# Nanobody substitutions at the surface of a DUF4157 protein

The nanobody covers a patch of helices and loops on a DUF4157 domain-containing protein from Chitinophagaceae. This surface mixes hydrophobic and charged side chains and includes both ends of the target chain.

Target sequence: MKISIKERSLIAWIATLFLKQKKVAIVTCNIIHLWNTGKEEFLENKKWLQHELVHVLQYREHGCFKFMALYLWESLKKGYHRNKFEEEARLYENESALSSLVQVK

Starting nanobody: QGQLVESGGGLVQPGGSLRLSCADAGDGIDFDNAAWYRQAPGKERELVARIDNDGQIYYADFVKGRFTISRDNAKSTLYLQMNSLKPEDTAMYYCARLDIKRGVRIYWGQGTRVTVSA

This is the structural model for those sequences.
């Protein structure tokens, strides 16, 4: 499985404007987009890395555009915290095997 | 149930070989993203080898050249061939597989003991 990290990503920068956060990681398909954090710093934060890796896998499970739609619908129904895809990501935040089972390029 | 079962561990002298197997009772599972881990007493679990769905293989630095990971998806089995075993290889060995077909799930085995001692 191939997963890419993009530093100083325009997509992540745009997300900072809407989320009012200085450091952002946002996933599109198999790419983890970073803003105001470096690849090395992000990879050392295992909890954050594993959370975002679950989103990459969710994109692979459902398909890129389909997952975007499913995620947004779930957020509209239940909000961010109770979104089932966010709940799934939180389940694996402390599962160190996830980052070792998947190679990040 | 999704429980993986390891076999093939045992007691072996330094320089010896063992072949570990990992399977599930369920027919038709795959090892498209799978790995072997080990845990020695008092140490954290560590990756030994990983194989992905494209057939790309990673070995931890300590095992390169001595161990070989492989799979046979027709038999729903994951293997670890361990050659030139050393006392520091003594550990519980675990297999794991990643499944994304019905949500993100990691399945673990219960482990098989490998002891390398004179």
């Amino acid at each position: 499985m191939k997963i890419s990290i993009k530093e100083r990503s325009l997509i992540a920068w745009i997300a900072t404007l809407f989320l009012k956060q200085k450091k952002v990681a946002i996933v599109t398909c198999n790419i983890i987009h970073l803003w105001n954090t470096g690849k090395e710093e992000f990879l050392e934060n295992k909890k954050w890395l594993q959370h975002e890796l679950v989103h990459v896998l969710q994109y692979r499970e459902h398909g890129c555009f389909k997952f975007m739609a499913l995620y947004l619908w779930e957020s509209l129904k239940k909000g961010y915290h109770r979104n089932k895809f966010e709940e799934e990501a939180r389940l694996y935040e402390n599962e160190s095997a996830l980052s070792s089972l998947v190679q990040v390029k | 149930q999704g429980q993986l079962v390891e076999s093939g561990g045992g007691l072996v002298q330094p320089g010896g070989s063992l072949r570990l197997s990992c399977a599930d009772a369920g027919d038709g599972i795959d090892f498209d993203n799978a790995a072997w881990y080990r845990q020695a007493p008092g140490k954290e679990r560590e990756l030994v080898a990983r194989i992905d769905n494209d057939g790309q293989i990673y070995y931890a630095d300590f095992v390169k050249g001595r161990f070989t990971i492989s799979r046979d998806n027709a038999k729903s089995t994951l293997y670890l061939q361990m050659n030139s075993l050393k006392p520091e290889d003594t550990a519980m060995y675990y297999c794991a597989r990643l499944d994304i077909k019905r949500g993100v799930r990691i399945y673990w085995g219960q482990g098989t003991r490998v002891t390398v001692s004179a």

All structures and effects come from computational prediction of the complex, and none is measured. Residues are numbered sequentially along each chain, without an antibody numbering scheme. Each substitution is made in the working design, the best nanobody up to that point.

## 1. Ile100Leu

Ile100Leu in CDR3 is predicted to be damaging. Isoleucine rests against target Leu57 and Arg60, whereas the leucine variant cannot be placed reliably on the target. The two side chains are equal in size, so branching probably matters here.

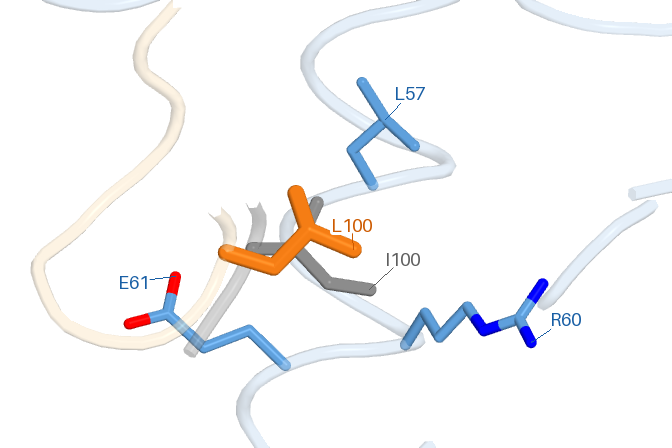
Ile100Leu, with the old side chain in gray, the new one in orange and target Leu57, Arg60 and Glu61 in blue. Throughout, dashed lines are the polar contacts of just the one model drawn; the text goes by what most predictions agree on, which may be fewer bonds.

## 2. Arg105Leu

The Arg105Leu variant is predicted to bind worse than the working design. This CDR3 arginine only grazes target Tyr92, and the variant's position is uncertain, so the contacts do not explain the loss.

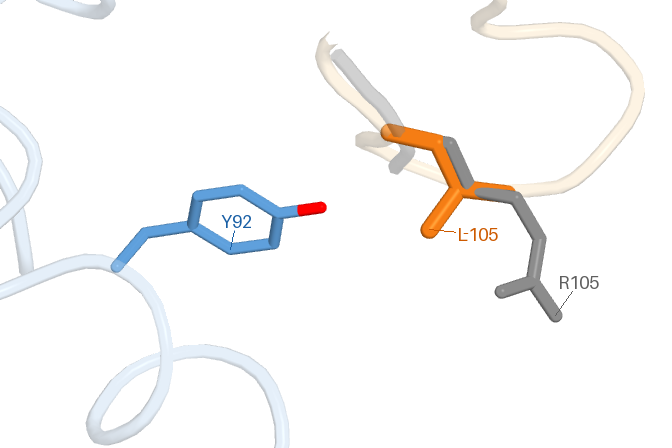
Arg105Leu near target Tyr92, overlaid on the working design's pose.

## 3. Arg50Glu

With Arg50Glu in CDR2, predicted binding worsens. Arginine hydrogen-bonds to the backbone of target Ser100 and lies against target Leu101 and Gln103. The variant's contacts are unresolved, but glutamate is shorter and normally cannot donate that hydrogen bond.

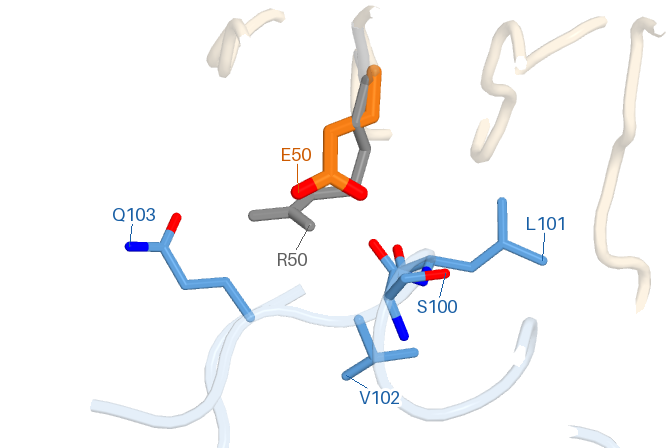
Arg50Glu near target Ser100, Leu101 and Gln103, overlaid on the working design's pose.

## 4. Arg50Tyr

Arg50Tyr is predicted to be damaging, and it yields no dependable model of the complex. Tyrosine can donate a hydrogen bond, but its rigid ring may be unable to follow arginine's path to the target backbone at Ser100.

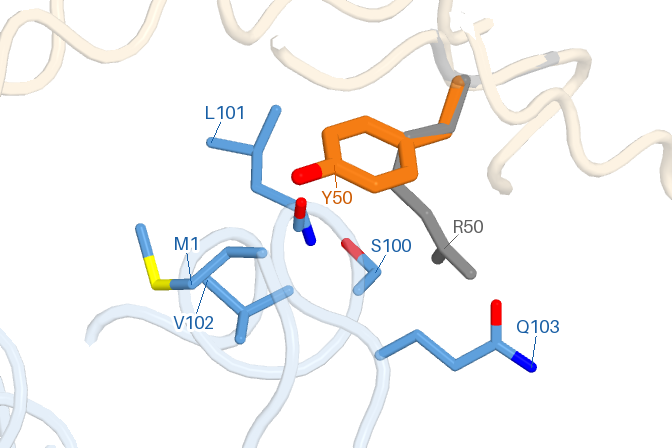
Arg50Tyr near target Met1, Ser100, Leu101 and Gln103, overlaid on the working design's pose.

## 5. Ala34Tyr

Ala34Tyr in CDR1 gives a nanobody predicted to bind worse. Alanine makes only marginal contact with target Leu101, and where the tyrosine would sit is unclear. There may be too little room for an aromatic ring.

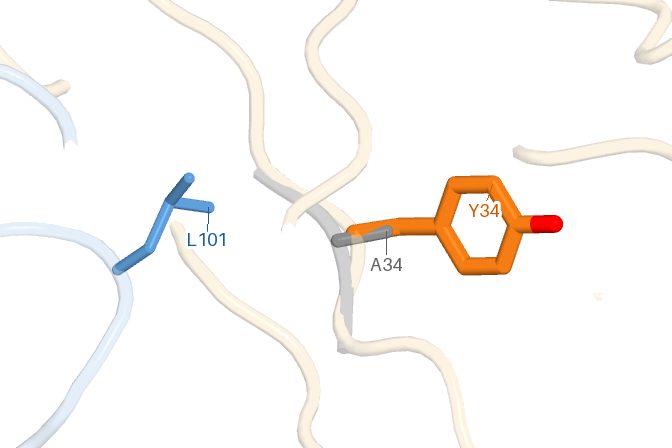
Ala34Tyr near target Leu101, overlaid on the working design's pose.

## 6. Arg50Ile

The Arg50Ile variant is predicted to bind worse. Its placement is uncertain, but isoleucine cannot supply arginine's hydrogen bond to target Ser100. Taken with glutamate and tyrosine, this suggests that the position needs a long, flexible hydrogen-bond donor.

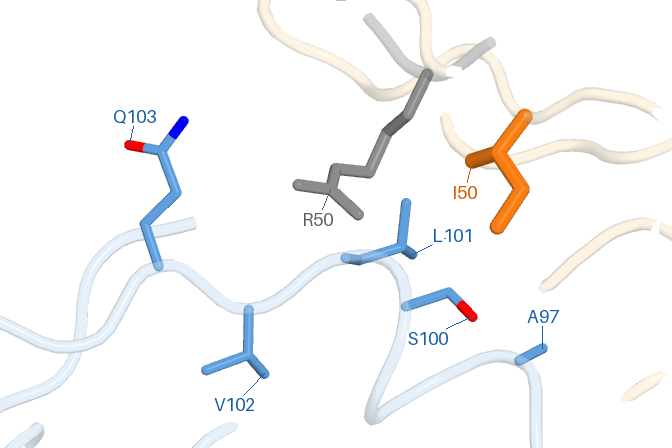
Arg50Ile with target Ala97, Ser100, Leu101 and Gln103.

## 7. Leu98Ile

Leu98Ile in CDR3 is predicted to be damaging. The nanobody's leucine meets target Leu57, while no contacts can be assigned with confidence to isoleucine. Moving the branch closer to the backbone may spoil this hydrophobic fit.

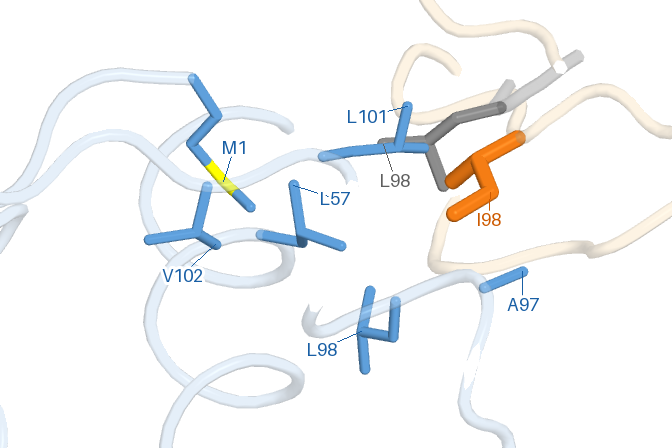
Ile98 from the Leu98Ile substitution, with target Leu57, Ala97, Leu98 and Leu101.

## 8. Ile106Tyr

Predicted binding is worse with Ile106Tyr. This CDR3 isoleucine nestles among target Tyr92, Glu95, Leu98 and Leu101. The variant has no well-defined binding position, perhaps because tyrosine is too bulky for so enclosed a site.

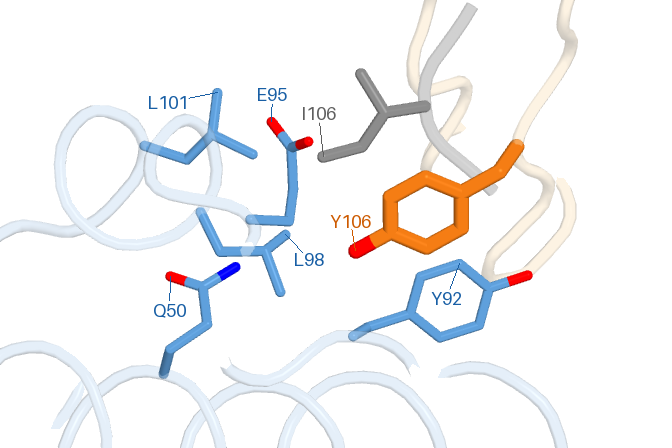
Ile106Tyr with target Tyr92, Glu95, Leu98 and Leu101.

## 9. Arg105Gly

Arg105Gly is predicted to be damaging. Arginine's faint contact with target Tyr92 offers little explanation, and the variant's interface is unresolved. Since leucine also fares worse, arginine may help to maintain the shape of CDR3.

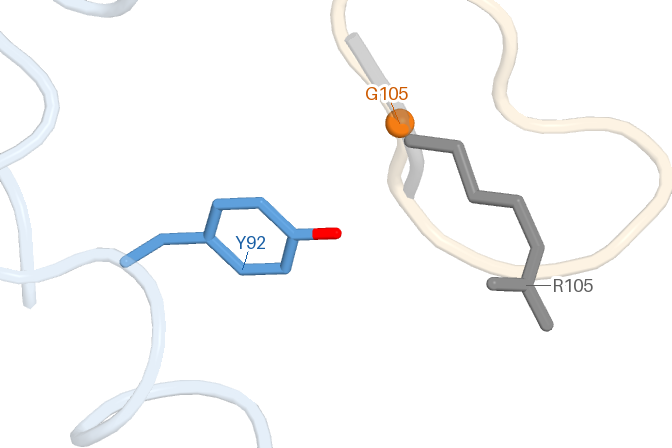
Arg105Gly beside target Tyr92.

## 10. Ala34Gly

The Ala34Gly variant is predicted to bind worse. Alanine scarcely reaches target Leu101, and the glycine model is too uncertain to interpret. With both a larger and a smaller residue disfavored, alanine may suit the nanobody's own local structure.

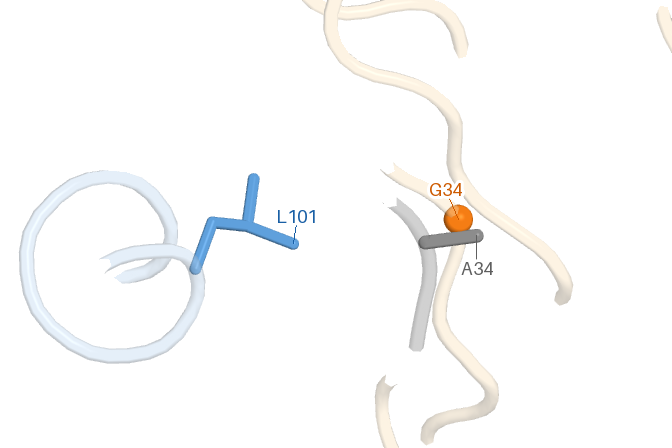
Ala34Gly beside target Leu101.

## 11. Ile100Arg

Ile100Arg is predicted to be damaging. Isoleucine's contacts with target Leu57 and Arg60 give way to an ill-defined interface. As with leucine, loss of the compact branched shape is a plausible cause, and repulsion from target Arg60 could add to it.

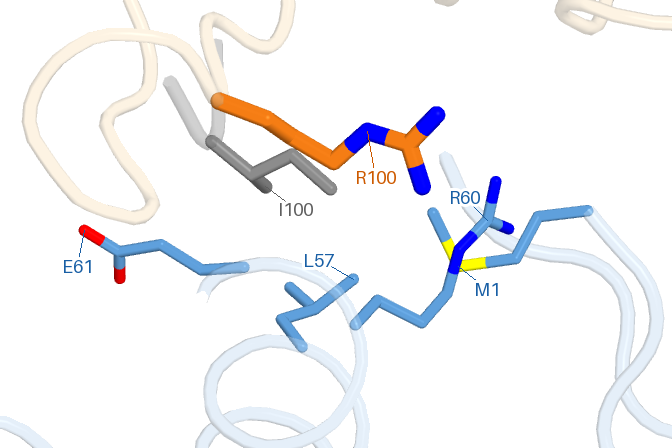
Ile100Arg near target Leu57, Arg60 and Glu61, overlaid on the working design's pose.

## 12. Val104Leu

Val104Leu in CDR3 worsens predicted binding, so the starting nanobody remains the working design. Valine sits against target Leu57, Glu88 and Tyr92, and its backbone hydrogen-bonds to the latter two. The variant cannot be positioned reliably, but a longer side chain could push that backbone out of reach.

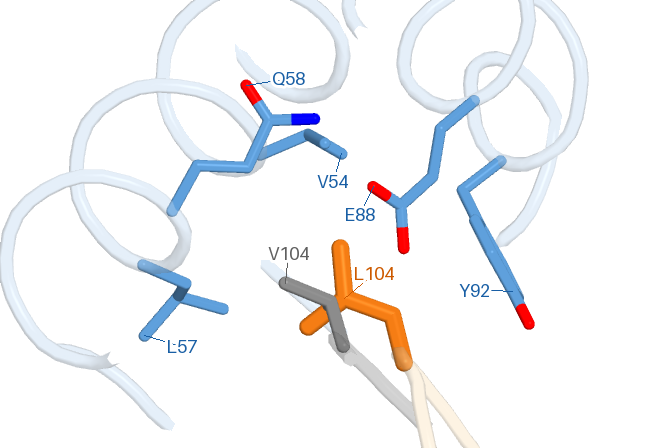
Val104Leu with target Val54, Leu57, Glu88 and Tyr92.

## 13. Tyr58Asp

Tyr58Asp in CDR2 is predicted to be advantageous and enters the working design. Tyrosine has no consistent target contact, and aspartate only brushes target Gln103. Elsewhere, nanobody Arg50 trades its packing against target Leu101 for a hydrogen bond to that residue's backbone, and nanobody Asp54 gains one to the backbone of target Met1. The benefit may therefore be indirect, with a smaller, acidic residue letting CDR2 settle differently.

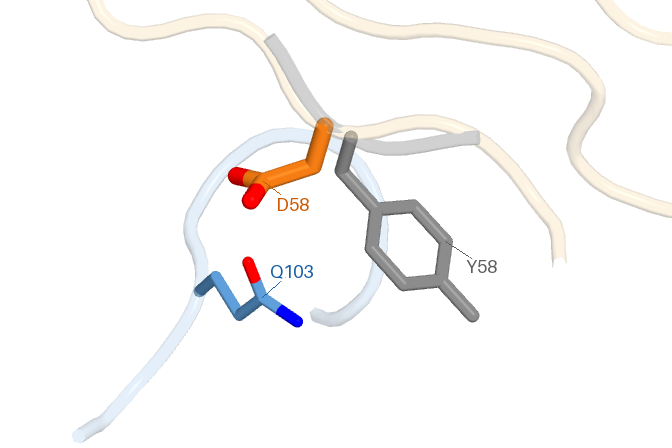
Tyr58Asp beside target Gln103.

## 14. Val104Leu

Val104Leu, now in the design carrying Asp58, is predicted to be severely damaging. Valine's packing and backbone hydrogen bonds at target Glu88 and Tyr92 have no reliable counterpart in the variant. A loss in both backgrounds suggests a local size limit.

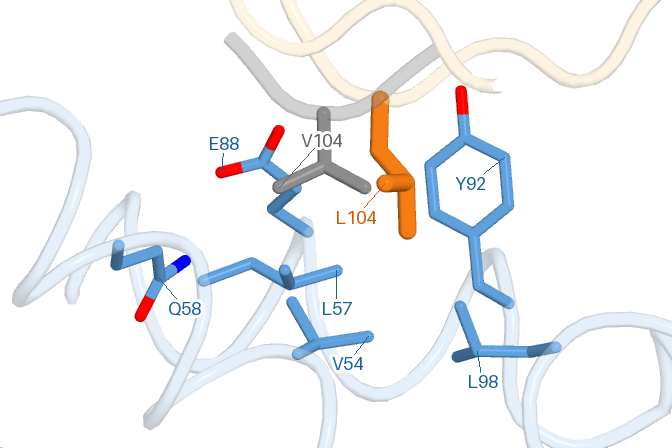
Val104Leu with target Leu57, Glu88, Tyr92 and Leu98.

## 15. Asp52Tyr

The Asp52Tyr variant is predicted to bind far worse. This CDR2 aspartate hydrogen-bonds to the backbone of target Met1, whereas the tyrosine variant finds no clear orientation. A small acidic group probably suits the target's amino terminus better than a large ring does.

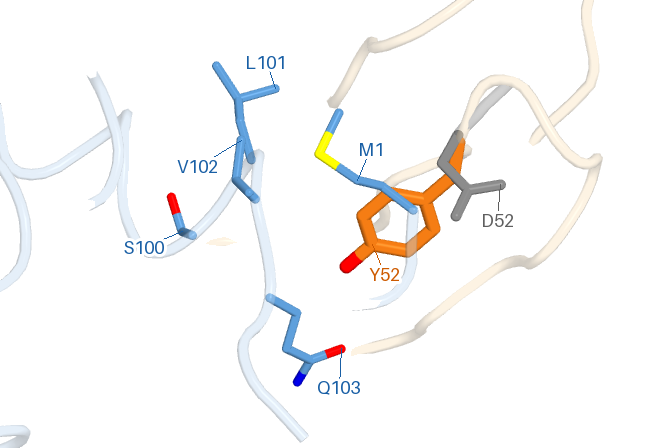
Asp52Tyr near target Met1, Leu101 and Gln103, overlaid on the working design's pose.

## 16. Leu98Phe

Predicted binding is much worse with Leu98Phe. Leucine contacts target Leu57, but the phenylalanine complex is poorly defined. Together with the isoleucine result, this suggests that hydrophobicity alone is insufficient and that leucine's shape matters.

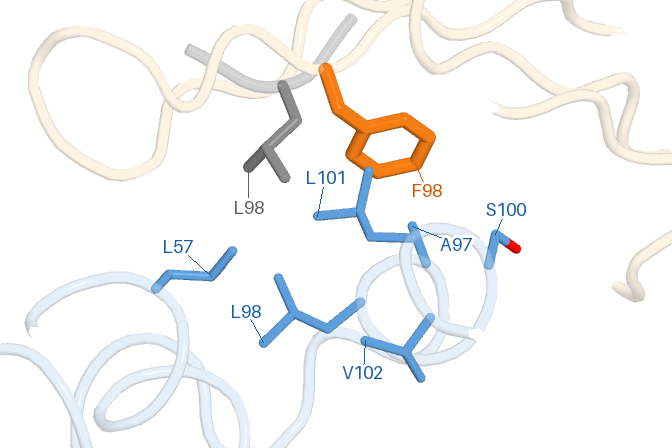
Leu98Phe with target Leu57, Ala97, Leu98 and Leu101.

## 17. Arg102Gly

The Arg102Gly variant is predicted to bind better and becomes the working design. Arginine hardly engages target Glu61, whereas glycine forms a backbone hydrogen bond to it, replacing the one from nanobody Gly103. Nanobody Ile106 also gains contact with target Ala97 and loses it with target Tyr92. Glycine's flexibility may let CDR3 turn more comfortably against the helix.

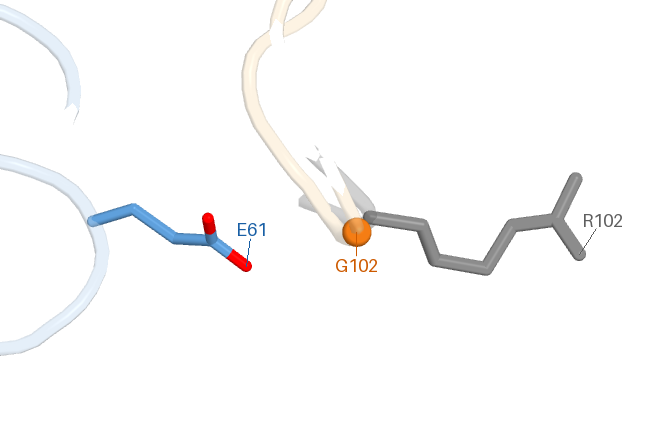
Arg102Gly beside target Glu61.

## 18. Asn53Asp

Asn53Asp in CDR2 is predicted to be advantageous and is retained. Like asparagine, aspartate lies against target Met1 and hydrogen-bonds to its backbone, but it adds a salt bridge to target Arg60. Nanobody Ala35 also comes into contact with target Leu101. The likely benefit is a complementary charge with almost no change in shape.

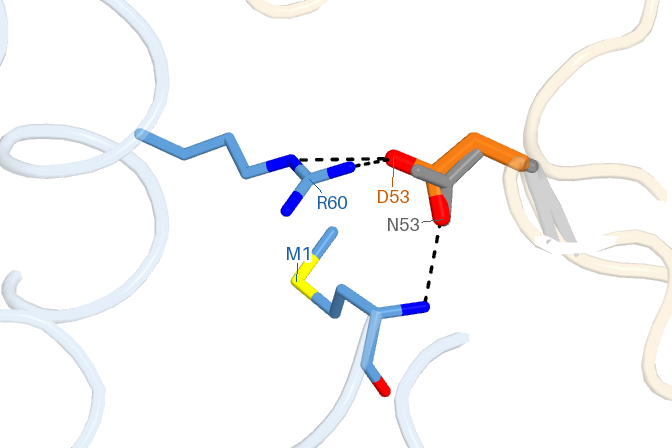
Asn53Asp with target Met1 and Arg60.

## The resulting design

The best design overall carries Asn53Asp/Tyr58Asp/Arg102Gly and is predicted to bind far better than the starting nanobody. Its interface is modelled with moderate confidence. In this model, nanobody Asp58 forms a salt bridge with target Lys105 that is not seen when the substitution is first made.

Final nanobody: QGQLVESGGGLVQPGGSLRLSCADAGDGIDFDNAAWYRQAPGKERELVARIDDDGQIDYADFVKGRFTISRDNAKSTLYLQMNSLKPEDTAMYYCARLDIKGGVRIYWGQGTRVTVSA

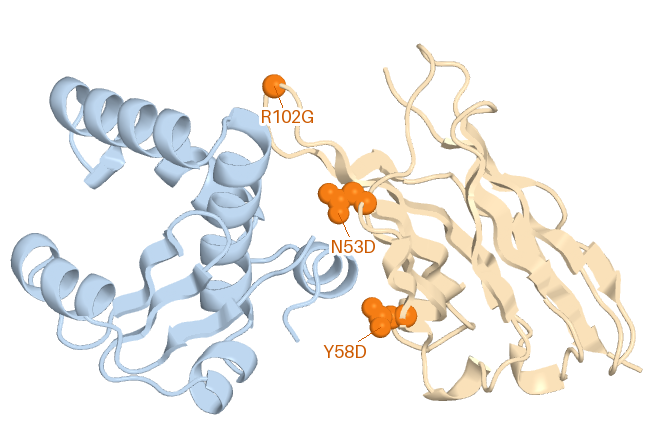
The whole final complex, with the target in pale blue, the nanobody in pale orange and the side chains that differ from the start as orange spheres.

## What this target wants from a binder

The predictions favor closely fitted aliphatic side chains in CDR3. Nanobody Leu98, Ile100 and Val104 gather around target Leu57, while nanobody Ile106 covers target Glu95, Ala97, Leu98 and Leu101. Backbone hydrogen bonds link nanobody Gly102 to target Glu61, and nanobody Val104 to target Glu88 and Tyr92. Framework residues Tyr37, Leu47 and Trp108 together cover target Ala97 and Ser100, although no trial tests them.

In CDR2, the predictions favor arginine at position 50, reaching the target backbone, and aspartates at 52, 53, 54 and 58, facing the target's amino terminus, Arg60 and Lys105. Of these, Asp54 is supported by its modelled contact alone.

The predictions argue against added bulk at nanobody positions 34, 52, 98, 104 and 106, and against even a swap between leucine and isoleucine at 98 or 100. They also disfavor the tested replacements of nanobody Ala34 and Arg105, so sparse contact with the target does not make a position free to change.